# Editing an antibody Fv against a DUF4351 protein

The target is a DUF4351 domain-containing protein from Pseudomonadota.

Target sequence: MIGGSHGAGIDRLPTGRSKGELIVLTRLLTRRFGPLDAAVSERLQKATSAELEQWADNILDARRLEEVFGVG

Starting Fv, with each chain numbered sequentially: VH: QVQLQQSGSELVRPGASVKLSCKASGYTSTYARTHWVKQRPGQGLEWIGTIRTSNGKTYYDEKFKNKATLTVDTSSSTAFMQLSSLTSEDSAVYFCTRFELDEYTLVALLYWGQGTLVTVSA VL: QAVVTQESALTTSPGETVTLTCRSSTGADISRYIINWVQEKPDHFFTGLIGDTSNRLPGVPARFSGSLIGHKAALTITGAQTEDESVYFCALSLSSQLVFGGGTKLTVL

Folding the sequences together gives this model.
């Protein structure tokens, strides 16, 4: 499949704890707000561990999708 | 798994204040919320308020906004609720609950403390 | 504020399957909430059963399951036992608030 150098997109996923956080966050987002569009999915895949932790902390309070990614 | 240990029963006089504690132990998550819940005999459950353990942000039901004050001490994994200006209507069992994202099951689960009986008696 | 509605009482027999339901009085799609089920045993002993609609908490017997049925959350006890006689609450979480239903008293005869 990949004839290129590009394992890097998947390598932006933090390993271990952060991968678990991404899975949980993605499931909660999908549940609350429906299927995620490509832009949101890409943003999640590019997230740092710090961003994932902040967004996972935010989702329990969020009423709209943008509130997860922003300061509430 | 998470275990919640609440402080012991309180017998207090009207007009006084009481501070209840709720210590979390075992496996804990960074995504915790502590809710406080009131139950009087023969009545259902009333949500009092919530504290976000990461930053101490609080949310209160309007009924309890001037009655309860929620705090957290992250170094001891202990949440607190102070109830002020006590009246007989405050006699109840008070529960802490802890809402966590479980890193292994990947779900949000609600754990319950054993409850603290508060009796307000003249 | 949303009112969360549950059956006030249900009766079943040992070995039977019984389903308890939970809905918002506004008719809003309940699937938007993080939905929990809690059992109250005698002397105000509360134990969580189901988190996030369908996930059993550690130590909860497999006969308890959670699901969505239409616009309602459902707690199903498959093969009820006499010890299941309790009051069951649903709790809906949204925006750091927690809203409880009035509870269903389950009698097992």
């Amino acid at each position: 499949m990949i004839g290129g150098s590009h394992g890097a997109g998947i390598d932006r996923l933090p390993t271990g704890r952060s991968k678990g956080e991404l899975i949980v966050l993605t499931r909660l987002l999908t549940r609350r707000f429906g299927p995620l569009d490509a832009a949101v999915s890409e943003r999640l895949q590019k997230a740092t561990s710090a961003e994932l932790e902040q967004w996972a902390d935010n989702i329990l309070d969020a009423r709209r999708l943008e509130e997860v990614f922003g300061v509430g | 798994q998470v275990q919640l240990q609440q402080s012991g029963s309180e017998l207090v006089r009207p007009g006084a204040s009481v501070k209840l504690s709720c210590k979390a132990s075992g496996y804990t998550s960074t995504y915790a919320r502590t809710h406080w819940v009131k139950q009087r005999p023969g009545q259902g459950l009333e949500w009092i308020g919530t504290i976000r353990t990461s930053n101490g942000k609080t949310y209160y039901d309007e009924k309890f906004k001037n009655k309860a004050t929620l705090t957290v001490d992250t170094s001891s994994s202990t949440a607190f609720m102070q109830l002020s200006s006590l009246t007989s209507e405050d006699s109840a069992v008070y529960f802490c609950t802890r809402f966590e994202l479980d890193e292994y099951t990947l779900v949000a689960l609600l754990y319950w403390g054993q409850g603290t009986l508060v009796t307000v008696s003249a | 504020q949303a009112v969360v509605t549950q059956e006030s009482a249900l009766t079943t027999s040992p070995g039977e399957t019984v389903t308890l339901t939970c809905r918002s009085s506004t008719g809003a799609d309940i699937s938007r909430y993080i939905i929990n089920w809690v059992q109250e045993k005698p002397d105000h002993f509360f134990t969580g059963l189901i988190g996030d609609t369908s996930n059993r908490l550690p130590g909860v017997p497999a006969r308890f399951s959670g699901s969505l049925i239409g616009h309602k959350a459902a707690l199903t006890i498959t093969g009820a036992q006499t010890e299941d006689e309790s009051v069951y609450f649903c709790a809906l979480s949204l925006s750091s608030q927690l809203v409880f239903g009035g509870g269903t008293k389950l009698t097992v005869l």

Every structure and binding outcome here is a prediction from a modelled interface, not a measurement.

## Heavy-chain E103Y

Is the heavy-chain E103Y variant worth synthesizing if the goal is tighter binding?

Result: Yes, it is predicted to bind far better than the starting design. In CDR-H3, E103 forms a salt bridge with target R17 but lies near the like charge of target E21. Tyrosine instead rests against target G20, E21, V24 and A56, and the pose shifts, bringing light-chain L94 onto target R32. Relieving repulsion and covering this helical surface probably outweigh the lost salt bridge. This variant becomes the baseline.

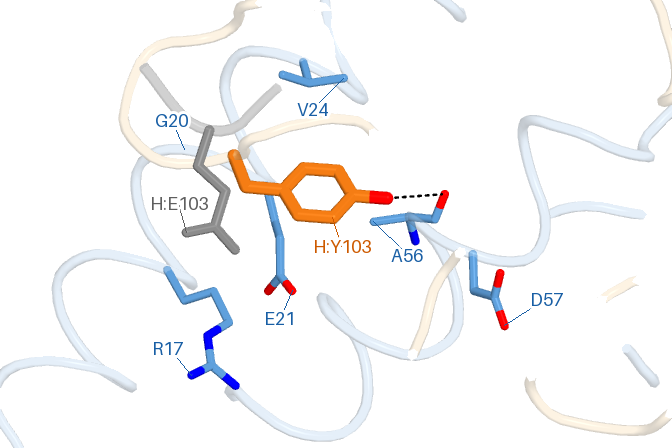
Heavy-chain E103Y, with the old side chain gray, the new one orange, and target R17, G20, E21, V24, A56 and D57 blue. Dashes in these pictures mark polar contacts in a single prediction; some don't hold up in repeat predictions, and the text doesn't count them.

## Light-chain R32D

Does light-chain R32D favour or disfavour binding?

Result: It disfavours binding in the model. This CDR-L1 arginine only grazes target R31 and R32, and aspartate similarly grazes target R32 and R63. Although an acid might seem suited to these arginines, the pose shifts. Despite new packing elsewhere, heavy-chain Y59 loses its hold on target D61 and heavy-chain R52 its packing against target D57, which may explain the decline.

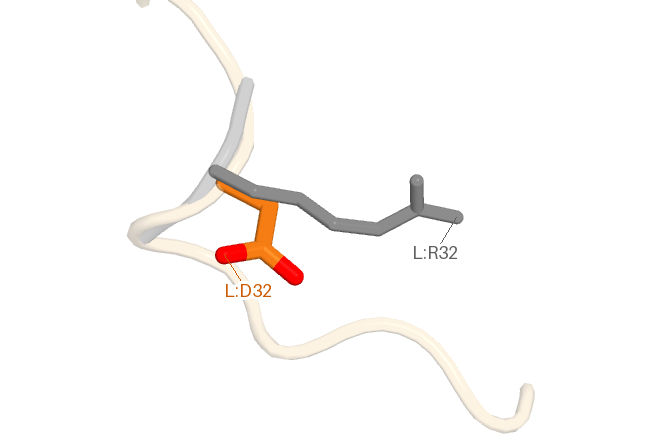
Light-chain R32D, with the old binder laid onto the new pose.

## Light-chain S31W

Is the light-chain S31W variant going to bind the target worse?

Result: No, it is expected to bind about equally. This CDR-L1 position hydrogen-bonds to target R31 through its own backbone, so the bond survives the edit. Tryptophan adds packing against that arginine, apparently to little effect. The baseline keeps serine.

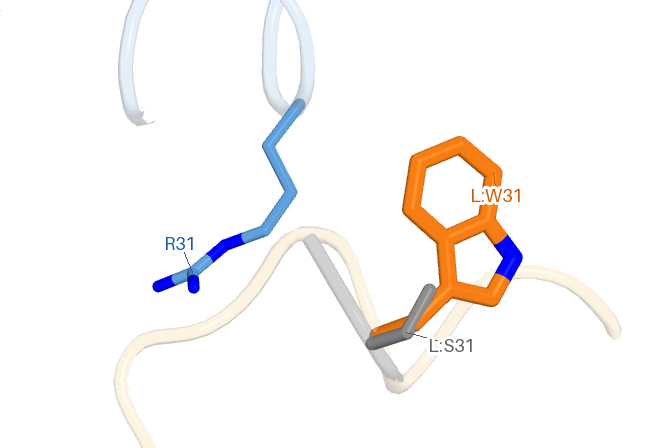
Light-chain S31W beside target R31.

## Light-chain S96H

Is the light-chain S96H variant a poorer binder than the baseline?

Result: Yes, it is predicted to be poorer. In CDR-L3, S96 hydrogen-bonds to target D61 and the backbone of target L60. Histidine loses these bonds and merely brushes D61, while some heavy-chain packing also disappears. The ring may be too bulky for this spot.

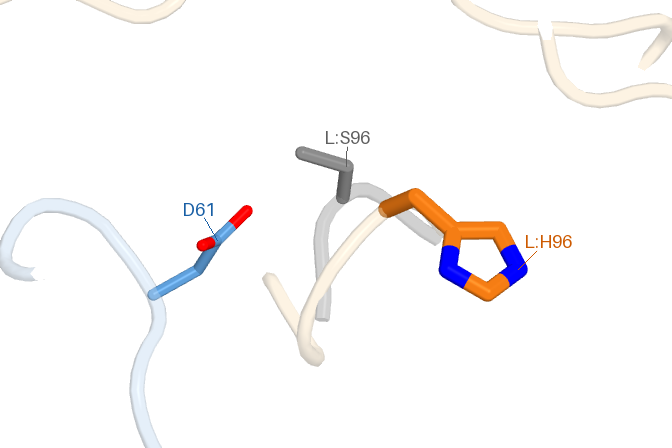
Light-chain S96H near target D61, with the old binder laid onto the new pose.

## Heavy-chain Y104D

Is heavy-chain Y104D worth making for tighter binding?

Result: Probably not; predicted binding looks unchanged. Y104 in CDR-H3 only skims target G16, and aspartate finds no steady partner, so there seems little to lose in this baseline. Tyrosine stays.

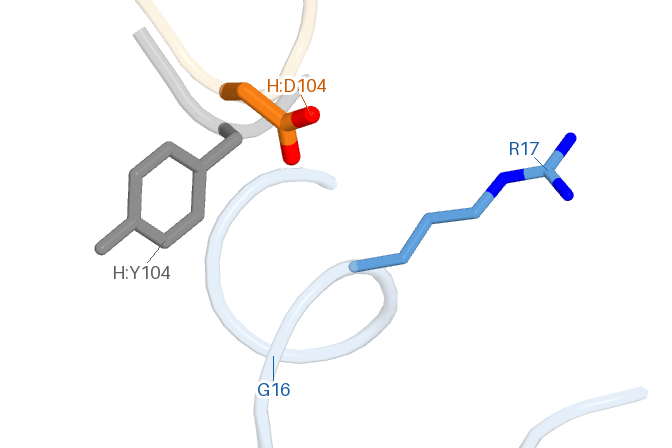
Heavy-chain Y104D with target G16 and R17.

## Heavy-chain S54T and light-chain R32K

Do heavy-chain S54T and light-chain R32K together favour or disfavour binding?

Result: They are predicted to do neither. In CDR-H2, threonine preserves serine's hydroxyl and its hydrogen bond to target D57. The light-chain lysine keeps arginine's charge and its glancing contact with target R31 and R32. Neither conservative edit is carried forward.

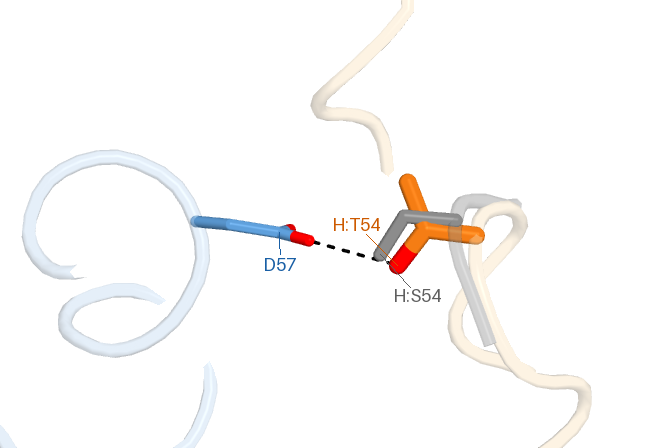
Heavy-chain S54T beside target D57.

## Heavy-chain Y103D

Will the heavy-chain Y103D variant bind the target worse?

Result: Yes, far worse by prediction. Tyrosine covers target G20, E21, V24 and A56, whereas the aspartate variant cannot be placed reliably, leaving its contacts unknown. Removing the ring and returning a negative charge near target E21 is a plausible cause.

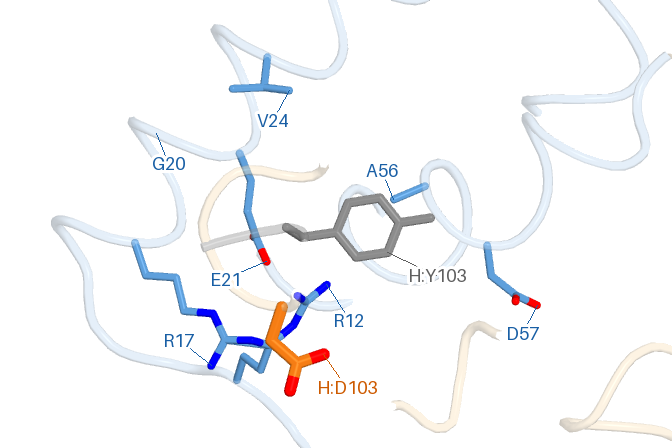
Heavy-chain Y103D with target residues including R17, G20, E21, V24 and A56.

## Heavy-chain L101I

Does heavy-chain L101I make a poorer binder than the baseline?

Result: No, it makes a better one in the model. This CDR-H3 leucine lies against target L60, while isoleucine meets target V24. Heavy-chain L106 loses its contact with V24, and light-chain S96 loses a hydrogen bond to the L60 backbone. Branching closer to the backbone may suit this hydrophobic patch, but the contacts do not clearly explain the gain. L101I joins E103Y in the baseline.

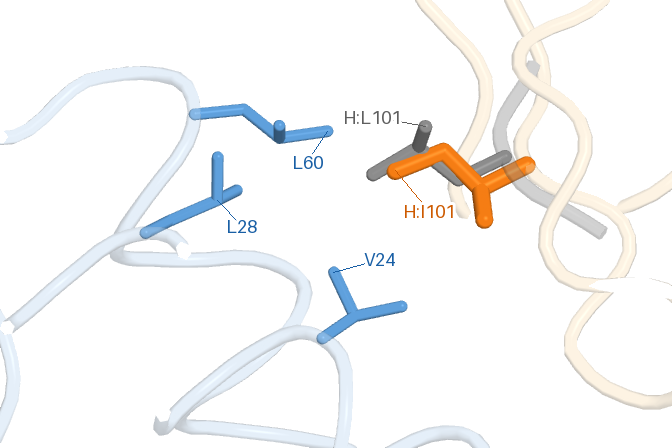
Heavy-chain L101I among target V24, L28 and L60.

## Heavy-chain S54E and L106Y

Is a variant with heavy-chain S54E and L106Y worth synthesizing?

Result: No, it is predicted to bind far worse. Glutamate replaces the hydrogen bond to target D57 with a nearby like charge, and heavy-chain R52 loses packing on target D57 and D61 and its bond to target N58. In CDR-H3, Y106 retains leucine's contacts with target G20 and I23 and adds a backbone hydrogen bond to target R27. Repulsion from E54 seems the likelier cause, though neither edit is tested alone.

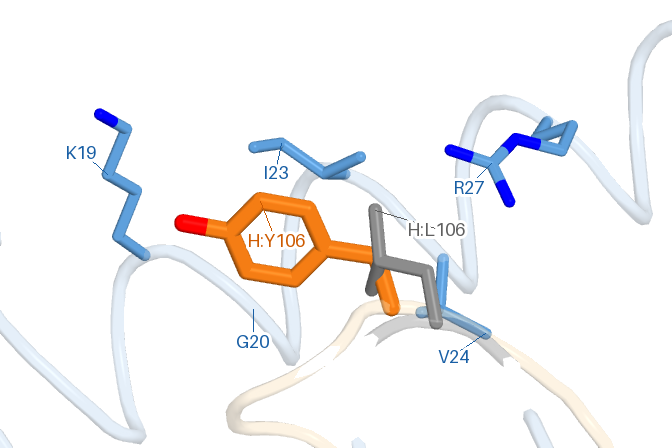
Heavy-chain L106Y with target K19, G20, I23, V24 and R27.

## Heavy-chain Y31F and Y103E

Does pairing heavy-chain Y31F with Y103E favour or disfavour binding?

Result: It strongly disfavours predicted binding. In CDR-H1, Y31 lies against target E53 and D57 and hydrogen-bonds to E53; phenylalanine lacks its hydroxyl. Y103E swaps a well-packed ring for the original acid near target E21. No dependable pose emerges. The earlier results cast suspicion on E103, but the effect of Y31F cannot be separated.

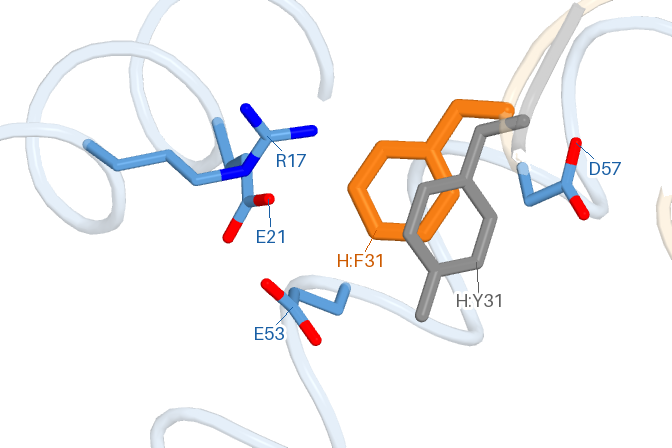
Heavy-chain Y31F with target R17, E21, E53 and D57, the variant laid onto the earlier design's pose.

## Heavy-chain Y59F

Is heavy-chain Y59F going to weaken binding?

Result: No, computed binding is about equal. This CDR-H2 ring still rests on target D61 but no longer hydrogen-bonds to it, suggesting that the hydroxyl contributes little. The baseline keeps tyrosine.

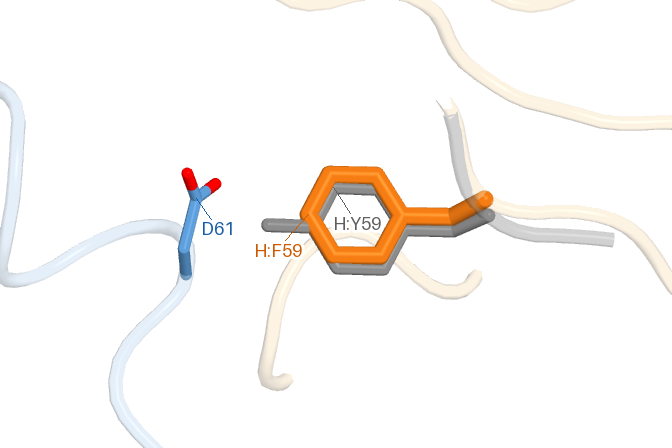
Heavy-chain Y59F beside target D61.

## Heavy-chain Y104D with I101 in place

Is the heavy-chain Y104D variant a poorer binder than the baseline that now carries L101I?

Result: Yes, it is modelled as poorer. Here Y104 sits against target G16 and R17, and aspartate holds neither, despite the arginine's opposite charge. The previously neutral edit probably costs more because the ring now has packing to lose.

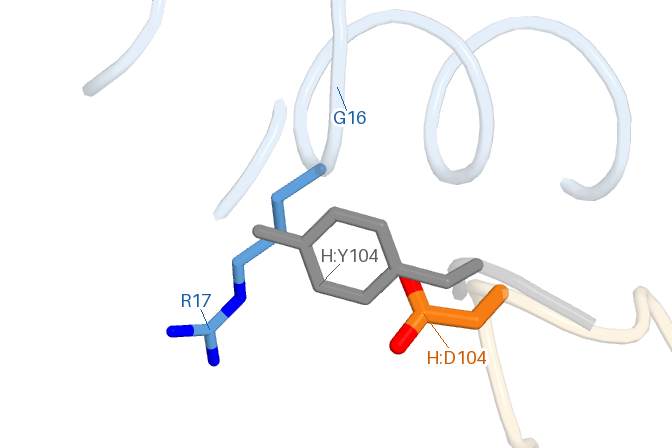
Heavy-chain Y104D near target G16 and R17.

## Heavy-chain R52T

Is heavy-chain R52T worth making to tighten binding?

Result: No, it is expected to bind far worse. R52 in CDR-H2 packs against target D57 and D61, forms salt bridges with both, and hydrogen-bonds to target N58. With threonine, the binder has no trustworthy placement. A short, neutral side chain presumably lacks the reach and charge this acidic patch calls for.

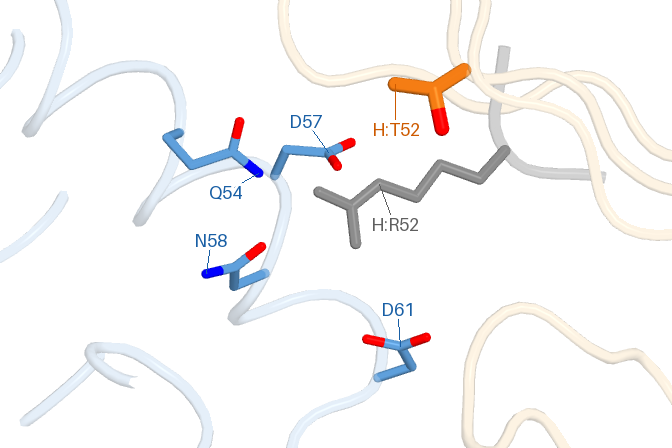
Heavy-chain R52T with target Q54, D57, N58 and D61.

## Heavy-chain R33T and light-chain S96G

Do heavy-chain R33T and light-chain S96G together help or hinder binding?

Result: They help, according to the prediction. In CDR-H1, threonine keeps arginine's packing on target L60 but gives up salt bridges to target D57 and D61 and a bond to the D57 backbone. Light-chain G96 loses serine's hydrogen bonds and only brushes target L60, D61 and R63.

Elsewhere some packing is lost, but heavy-chain Y31 gains a hydrogen bond to target E21 and contact with A56, and heavy-chain Y59 reaches target R63. Smaller side chains may let the loops settle more comfortably, though neither edit can be credited alone. Both enter the baseline.

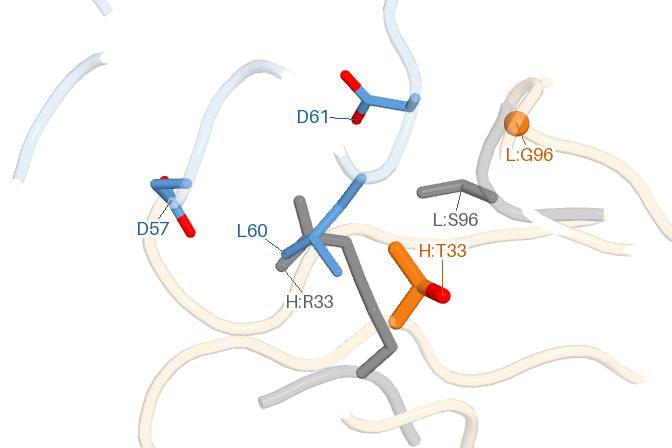
Heavy-chain R33T and light-chain S96G with target D57, L60 and D61.

## Light-chain I34Y and G96S

Will a variant with light-chain I34Y and G96S bind worse?

Result: Yes, predicted binding is far worse. In CDR-L1, tyrosine presses against target L28 and R31, which isoleucine hardly reaches. The restored serine turns glycine's faint contact with target L60 into packing and a bond to its backbone. However, heavy-chain Y31 loses its bond to target E21, and heavy-chain R52 loses its bond to target N58 and packing on D57. Added light-chain bulk may unsettle the heavy chain, but the two edits' effects are not separated.

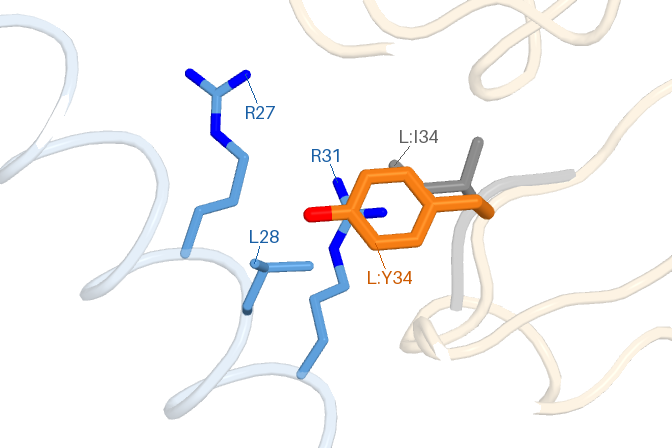
Light-chain I34Y with target R27, L28 and R31, the old binder laid onto the new pose.

## The final design

The best design carries heavy-chain R33T, L101I and E103Y with light-chain S96G. It has a confidently modelled interface and is predicted to bind far better than the start.

Final sequence: VH: QVQLQQSGSELVRPGASVKLSCKASGYTSTYATTHWVKQRPGQGLEWIGTIRTSNGKTYYDEKFKNKATLTVDTSSSTAFMQLSSLTSEDSAVYFCTRFEIDYYTLVALLYWGQGTLVTVSA VL: QAVVTQESALTTSPGETVTLTCRSSTGADISRYIINWVQEKPDHFFTGLIGDTSNRLPGVPARFSGSLIGHKAALTITGAQTEDESVYFCALSLSGQLVFGGGTKLTVL

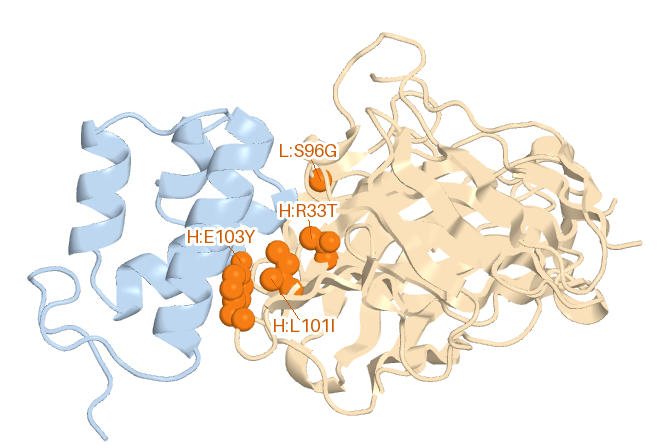
The final complex, with the target pale blue, the binder pale orange and the side chains that differ from the start as orange spheres.

## What this target wants from a binder

On the heavy chain, the predictions favour tyrosine at 103 to cover target G20, E21, V24 and A56, and arginine at 52 to pair with target D57 and D61. Isoleucine is preferred to leucine at 101, and Y104 appears useful once it lies against target G16 and R17. Position 54 accepts serine or threonine, and 59 accepts tyrosine or phenylalanine. Heavy-chain Y31 and F99 and light-chain D52 and L94 also support the modelled interface, though none is tested alone.

The predictions also favour the compact pairing of heavy-chain T33 with light-chain G96. They argue against acids at heavy-chain 103, at a packed 104, probably at 54, and at light-chain 32, and against bulk at light-chain 96 and possibly 34. Above all, they suggest judging a new contact alongside whatever it displaces elsewhere.